Building an antibody interface on an HxlR-family regulator

The surface covered by this antibody Fv is mostly helical, with exposed hydrophobic side chains lying among charged and polar ones and a short loop at one edge. It belongs to a bacterial transcriptional regulator of the HxlR family. All structures and outcomes here are computed, and none has been tested in the laboratory.

Target sequence: MKPTSKTNKENLKPCPRTLCPVATTLELISGKWKGIILYHLFTGDKRFSELKTLIEGVTHRSLTLQLRELEADGLITRTVFPVIPPHVEYALSPLGRTMEPIINAMYDWGVAYNTRQVDNMPTVQGNQ

Starting design: VH: QVQLQQPGAELVKPGASVKLSCKASGYDFTFDAMHWVKQRPGRGLEWIGRIFTYLGYAKYNEKFKSKATLTVDKPSSTAYMQLSSLTSEDSAVYYCARTDILSPTYFDYWGQGTTVTVSS VL: QAVVTQESALTTSPGETVTLTCRSSTGALANDQAVNWVQEKPDHLFTGLIGGTSNRLPGVPARFSGSLIGNKAALTITGAQTEDEAIYFCALYPHFIWVFGGGTKLTVL

Folding the sequences together gives this model.
Amino acid sequence: MKPTSKTNKENLKPCPRTLCPVATTLELISGKWKGIILYHLFTGDKRFSELKTLIEGVTHRSLTLQLRELEADGLITRTVFPVIPPHVEYALSPLGRTMEPIINAMYDWGVAYNTRQVDNMPTVQGNQ
Amino acid sequence: QVQLQQPGAELVKPGASVKLSCKASGYDFTFDAMHWVKQRPGRGLEWIGRIFTYLGYAKYNEKFKSKATLTVDKPSSTAYMQLSSLTSEDSAVYYCARTDILSPTYFDYWGQGTTVTVSS
Amino acid sequence: QAVVTQESALTTSPGETVTLTCRSSTGALANDQAVNWVQEKPDHLFTGLIGGTSNRLPGVPARFSGSLIGNKAALTITGAQTEDEAIYFCALYPHFIWVFGGGTKLTVL
């Protein structure tokens, strides 16, 4: 579906419900693990098992699914090296690398939020 | 060819501010991460911070968060670092260095550095 | 919090293989850190050598290689040359913050 007419596009609300740029970003990195996967790929290419070790609590199925979605959205690449046994690595695509400031901002906001929650928690602390 | 051009020296008085420039040429500045690094004799390199040029989003080493402000001017392909409330501890050589976020390289090109001298 | 540790100085001879190391105070580098290596020659001449732990940057001589050895990152110069006399810094990227090591002065005699 094309955007609305030129007049509507030029003077529309910056965040219409179905075409909001915030929604665009959220759909690319939504899900429990996609942001965390991207976070770990900024420090280098990783094998599936390395990502699974780095991301506490992720299941094999969830990691597989979200890696496939990231690849389908063009944010990562999957390379199969023709050796025996087969060697598979995941890497950020050029597009995926442009997400770094977004993931960085999410990390920074989360640190600030968690710090405030710890400072305001009673003596019995929940999981953080 | 990629070049990062910095002025050679700045002489400034204590308590003043200085704005250092780093002019990029030979590539598309749009998708860049420009870093600033401080060097004093015998103290190695200290990373001050980095700015992503396409968003103007900056991240700072906590040590420098109240000292430095990073900005970019995309039309002139120039990154800036302003240092405020200068003291003798700020006398150093300051480098800009880039990481091209569209390819998997880190710190591939460096400026020649600007020597900042803070004296009365 | 991370402290990045490098040998302060190493001496080698032309034609020899020398390995410089880079270690983080927060543990092994194998799974979680990209390591960048940078060369400083006289008159503040900085040149990038290695990014992403092992990726040689364009124009960097093939004698330079990066790797992980045990808990450390390593820069290996295979067949050192007199022009390789320089200071070598490694850098780590913990949690979106770059941290440089103290630098290794390599002397080639």

Heavy-chain residues carry the prefix H:, light-chain residues carry L:, and target residues have none. Numbering runs sequentially along each chain, without an antibody numbering scheme. Each candidate is made from, and compared with, the best design so far, called the current lead.

What happens when H:F52Y and L:F96N are made together? Predicted binding is greatly reduced, and the starting design remains the current lead. H:F52, in CDR-H2, rests against E100 and P101, while L:F96, in CDR-L3, sits among Y39, E100, I103, N104 and Y107. The candidate has no reliable pose from which to read new contacts. Asparagine probably cannot fill that largely hydrophobic site, though the added hydroxyl at H:52 may also matter.

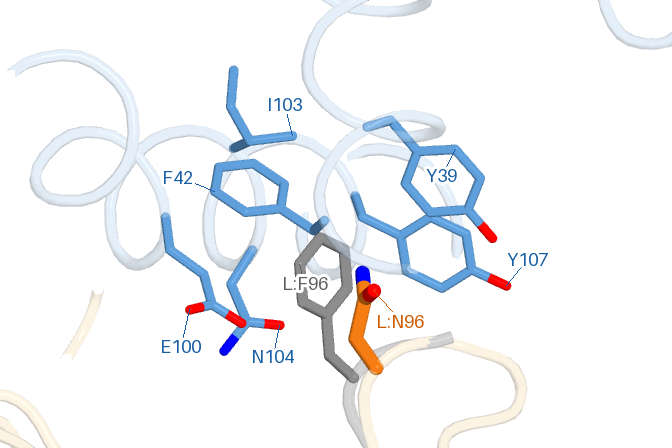
L:F96N, overlaid on the earlier design's pose near Y39, I103 and Y107, with the old side chain gray, the new one orange and target residues blue. Here and below, any dashes link polar atoms that lie close in one sampled model; the text counts only contacts that most of the models share.

How does the combination of H:Y57Q, H:Y106L and L:Y93N fare? It sharply reduces predicted binding and is set aside. In the current lead, H:Y57 lies across P101, N104 and A105 and hydrogen-bonds to D108, L:Y93 hydrogen-bonds to E100, and H:Y106 only grazes F42 and R97. The candidate cannot be placed with confidence. Losing two rings that each combine packing with a hydrogen bond is a plausible cause.

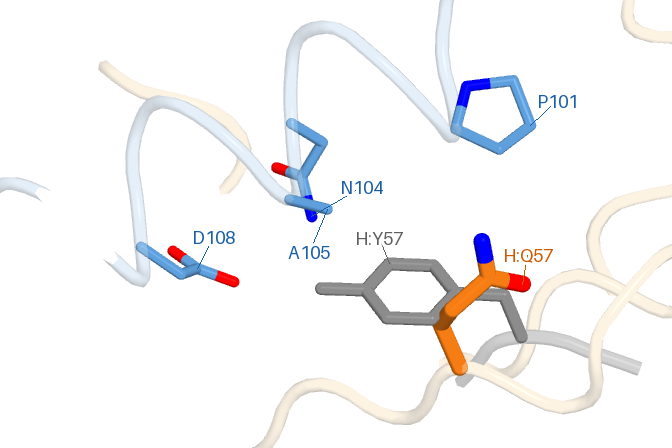
H:Y57Q beside target residues P101, N104, A105 and D108.

What follows from H:P104K, L:A34G and L:P94G? Predicted binding is greatly improved, and all three enter the current lead. In CDR-H3, the lysine keeps the proline's contact with R97 and adds a salt bridge to the acidic loop residue D45. L:G34 gives up alanine's backbone hydrogen bond and packing with T43, merely brushing it, as does the previously uninvolved L:94. L:Y93 gains contact with F42, while hydrogen bonds from L:D32 to T43 and L:H95 to Y107 disappear. The new charge pair may help, or the glycines may let the loops settle differently; their shares cannot be separated.

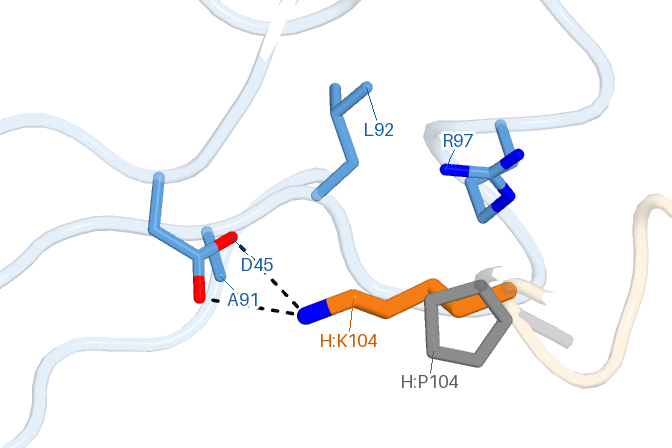
H:P104K with target residues D45, L92 and R97.

Where do H:Y54F, H:I101V and L:G94D take the design? Predicted binding is reduced, so they are not kept. H:Y54 packs against T98 and P101 and hydrogen-bonds to the T98 backbone, whereas phenylalanine holds no lasting contact. Valine at H:101 meets R97 and T98 just as isoleucine does, and L:94 trades a faint touch on T43 for one on Y39. The missing hydroxyl is the likeliest explanation, since it may hold the ring in place.

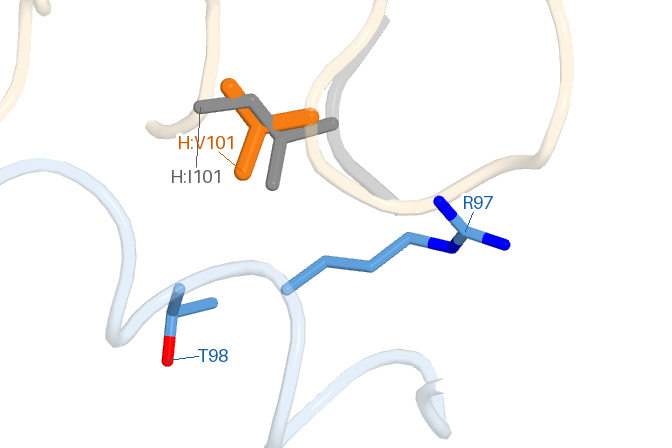
H:I101V next to target residues R97 and T98.

What is the effect of H:Y57H, L:D32G and L:G34T? This candidate also has reduced predicted binding, and the current lead stays. Histidine keeps the packing on P101, N104 and A105 but loses the hydrogen bond to D108, perhaps because it is shorter. In CDR-L1, L:G32 drops aspartate's light contacts with H40 and T43, while L:T34 restores packing and a backbone hydrogen bond at T43. That recovery evidently does not outweigh the other changes.

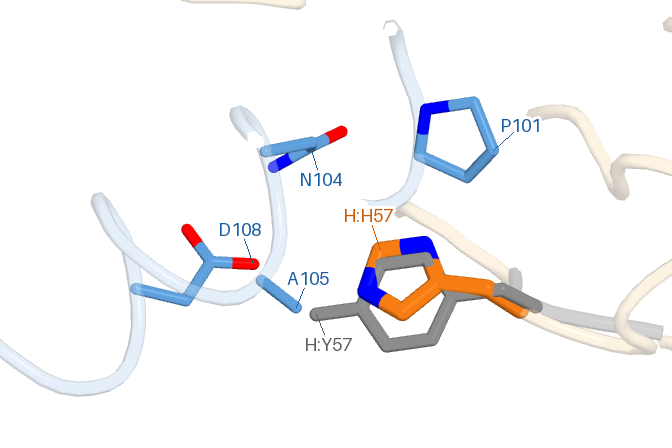
H:Y57H alongside target residues P101, N104, A105 and D108.

How does H:I101V do when paired with H:S103E? Predicted binding is improved, and the pair joins the current lead. Valine again preserves the contacts with R97 and T98. The serine has no stable contact, but glutamate just reaches R97, and neighboring H:L102 gains a backbone hydrogen bond to that arginine. An acidic group near R97 may be favorable, although neither replacement is tested alone.

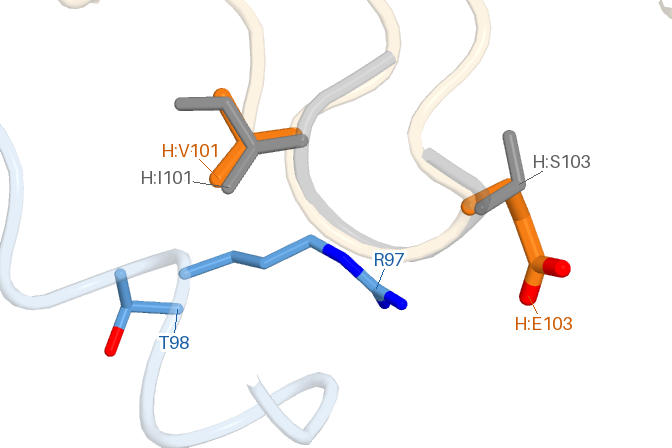
H:I101V and H:S103E near target residues R97 and T98.

What comes of H:F31Y, L:G52S and L:Y93F? Predicted binding is reduced, and none is carried forward. H:31, in CDR-H1, leans on T98 with either ring, and serine at L:52, in CDR-L2, adds only a glancing contact with G44 to the one with T43. L:F93 packs against F42 and T43 but has no hydroxyl to offer E100. That lost hydrogen bond is the clearest candidate for the cause.

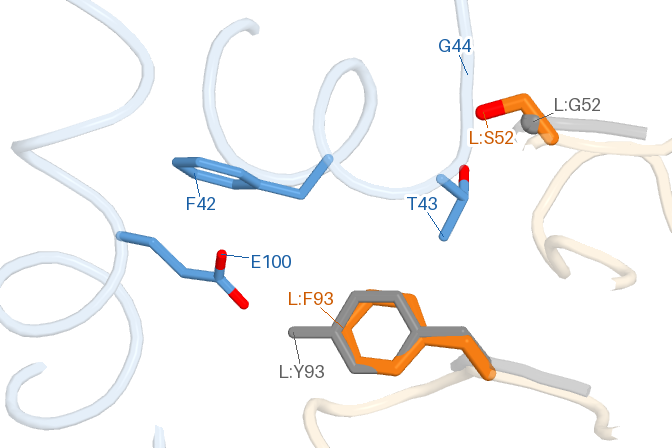
L:Y93F and L:G52S with target residues F42, T43, G44 and E100.

What does L:W98Y do on its own? It improves predicted binding and becomes part of the current lead. Neither ring at this CDR-L3 position keeps contact with the target. The differences appear in CDR-H3: a backbone hydrogen bond to R97 now comes from H:T105 instead of H:L102, and the positive charge of H:K104 no longer sits close to R97. The smaller ring may therefore act indirectly, by letting the heavy-chain loop shift.

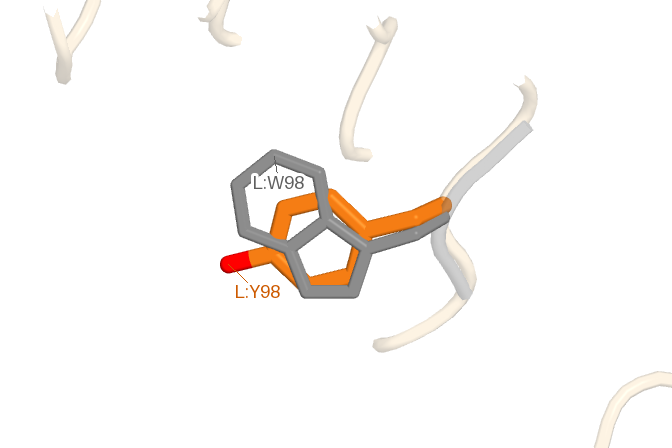
L:W98Y, with no target residue close enough to be drawn.

How do H:V101F, L:Y93K and L:F96T perform? Predicted binding is reduced by a wide margin, and the candidate is dropped without yielding a dependable pose. In the current lead, H:V101 packs on R97 and T98 and makes a backbone hydrogen bond to R97, while the two light-chain rings cover the patch around F42, E100 and Y107. Removing both rings probably strips much of that packing, and phenylalanine may be too bulky at H:101.

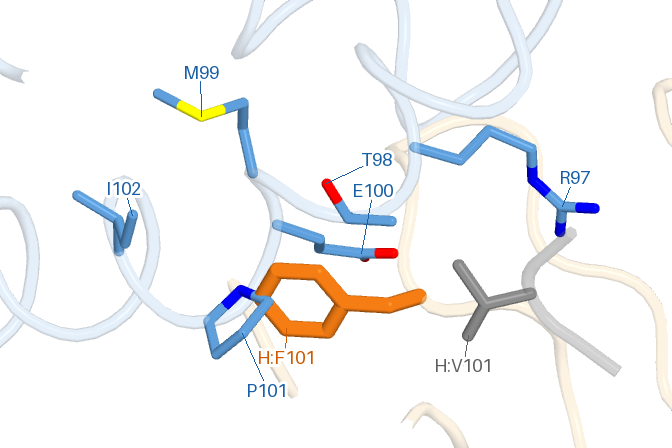
H:V101F, overlaid on the earlier design's pose near R97, T98 and P101.

What about L:L29I alone? Predicted binding is essentially unchanged, so leucine stays. Neither isomer at this CDR-L1 position engages the target. Nearby L:N31 loses its packing against E50, with no evident cost.

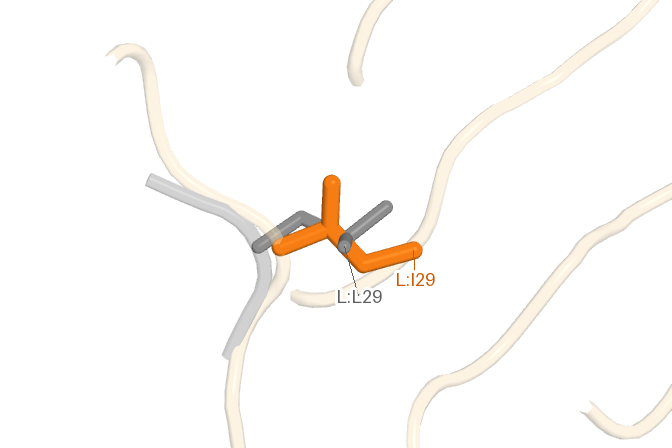
L:L29I, with no target residue within drawing range.

And what of its neighbor, L:A30G? Predicted binding is again about the same, and the current lead is retained. Neither alanine nor glycine makes a steady target contact, so the methyl group seems to contribute little.

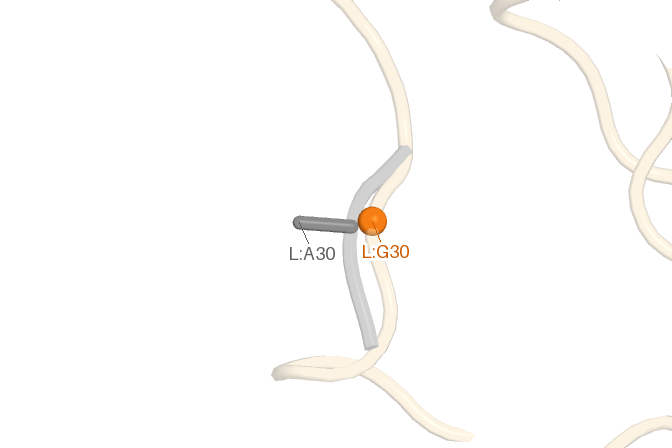
L:A30G, shown without target residues because none lies near enough.

What results from H:F52M with H:Y54R? Predicted binding is strongly reduced, and both are discarded. Methionine still lies against E100 and P101, but arginine keeps none of the tyrosine's contacts with T98 and P101. The backbone hydrogen bonds from H:V101 and H:T105 to R97 vanish too, suggesting that disturbing CDR-H2 also loosens CDR-H3.

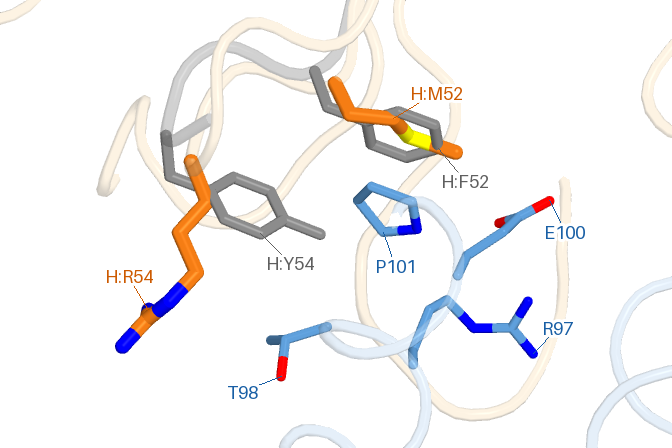
H:F52M and H:Y54R with target residues R97, T98, E100 and P101.

How does the design respond to H:Y54L and L:N55P? Predicted binding is much reduced, leaving the current lead in place. Leucine fails to hold T98 or P101, and proline in CDR-L2 removes a slight contact with D45. H:Y57 comes off P101, and the same two CDR-H3 hydrogen bonds to R97 are lost. Phenylalanine, arginine and leucine all lose contact at H:54, which suggests that the site needs both ring and hydroxyl.

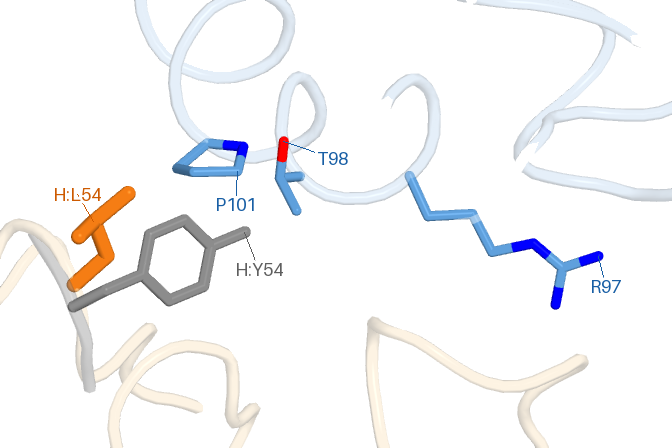
H:Y54L near target residues R97, T98 and P101.

What do H:F52N, L:D32F and L:N55R bring? They greatly reduce predicted binding and are not adopted. H:F52 packs on E100 and P101, L:D32 skims H40, T43 and L54, and L:N55 skims D45. With no trustworthy pose for the candidate, contacts cannot explain the result, though a small polar side chain seems a poor partner for the P101 ring.

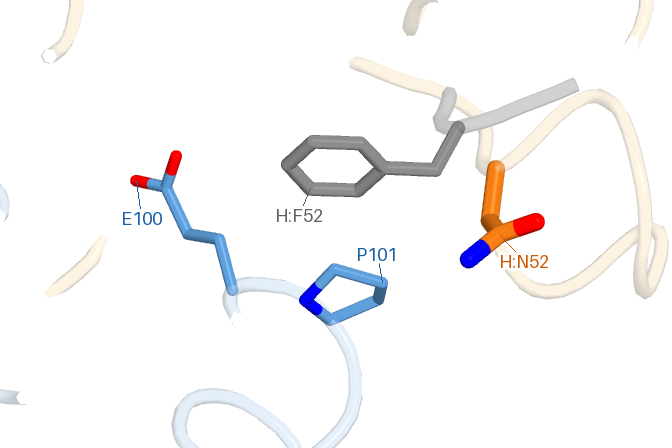
H:F52N, overlaid on the earlier design's pose beside E100 and P101.

The best design overall carries H:I101V, H:S103E, H:P104K, L:A34G, L:P94G and L:W98Y. Its interface is confidently modelled, and its predicted binding is greatly improved over the start.

Final design: VH: QVQLQQPGAELVKPGASVKLSCKASGYDFTFDAMHWVKQRPGRGLEWIGRIFTYLGYAKYNEKFKSKATLTVDKPSSTAYMQLSSLTSEDSAVYYCARTDVLEKTYFDYWGQGTTVTVSS VL: QAVVTQESALTTSPGETVTLTCRSSTGALANDQGVNWVQEKPDHLFTGLIGGTSNRLPGVPARFSGSLIGNKAALTITGAQTEDEAIYFCALYGHFIYVFGGGTKLTVL

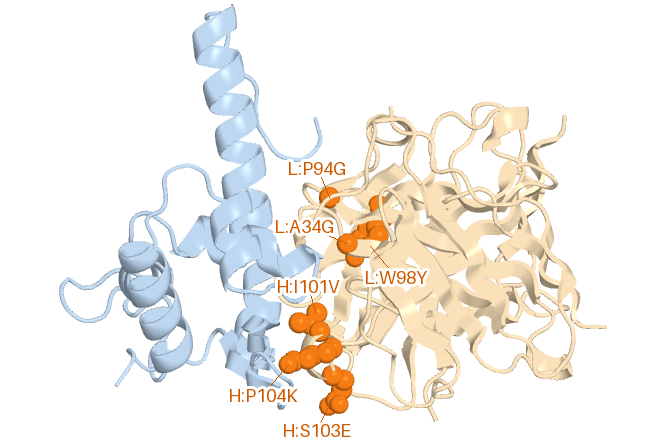
The whole final complex, with the target pale blue, the binder pale orange and side chains that differ from the start as orange spheres.

The predictions favor a binder that lays aromatic rings along the helix running from R97 to D108. They favor phenylalanine at H:52 against P101 and at L:96 among Y39, I103 and Y107. Tyrosine is preferred where a hydroxyl finds a partner: H:54 with the T98 backbone, H:57 with D108 and L:93 with E100. Positive side chains at H:50 and H:59 complement E100 and D108, and L:N31 holds the edge at K46 and E50.

Around R97, the predictions favor a CDR-H3 that offers backbone hydrogen bonds, with compact valine at H:101, glutamate at H:103 and lysine at H:104, supported by tyrosine at L:98. The glycines at L:34 and L:94 belong to a favored combination, while L:29 and L:30 tolerate the small changes tried. The main thing to avoid is replacing the five rings at H:52, H:54, H:57, L:93 and L:96: every candidate that alters one has reduced predicted binding, although always in company with other replacements.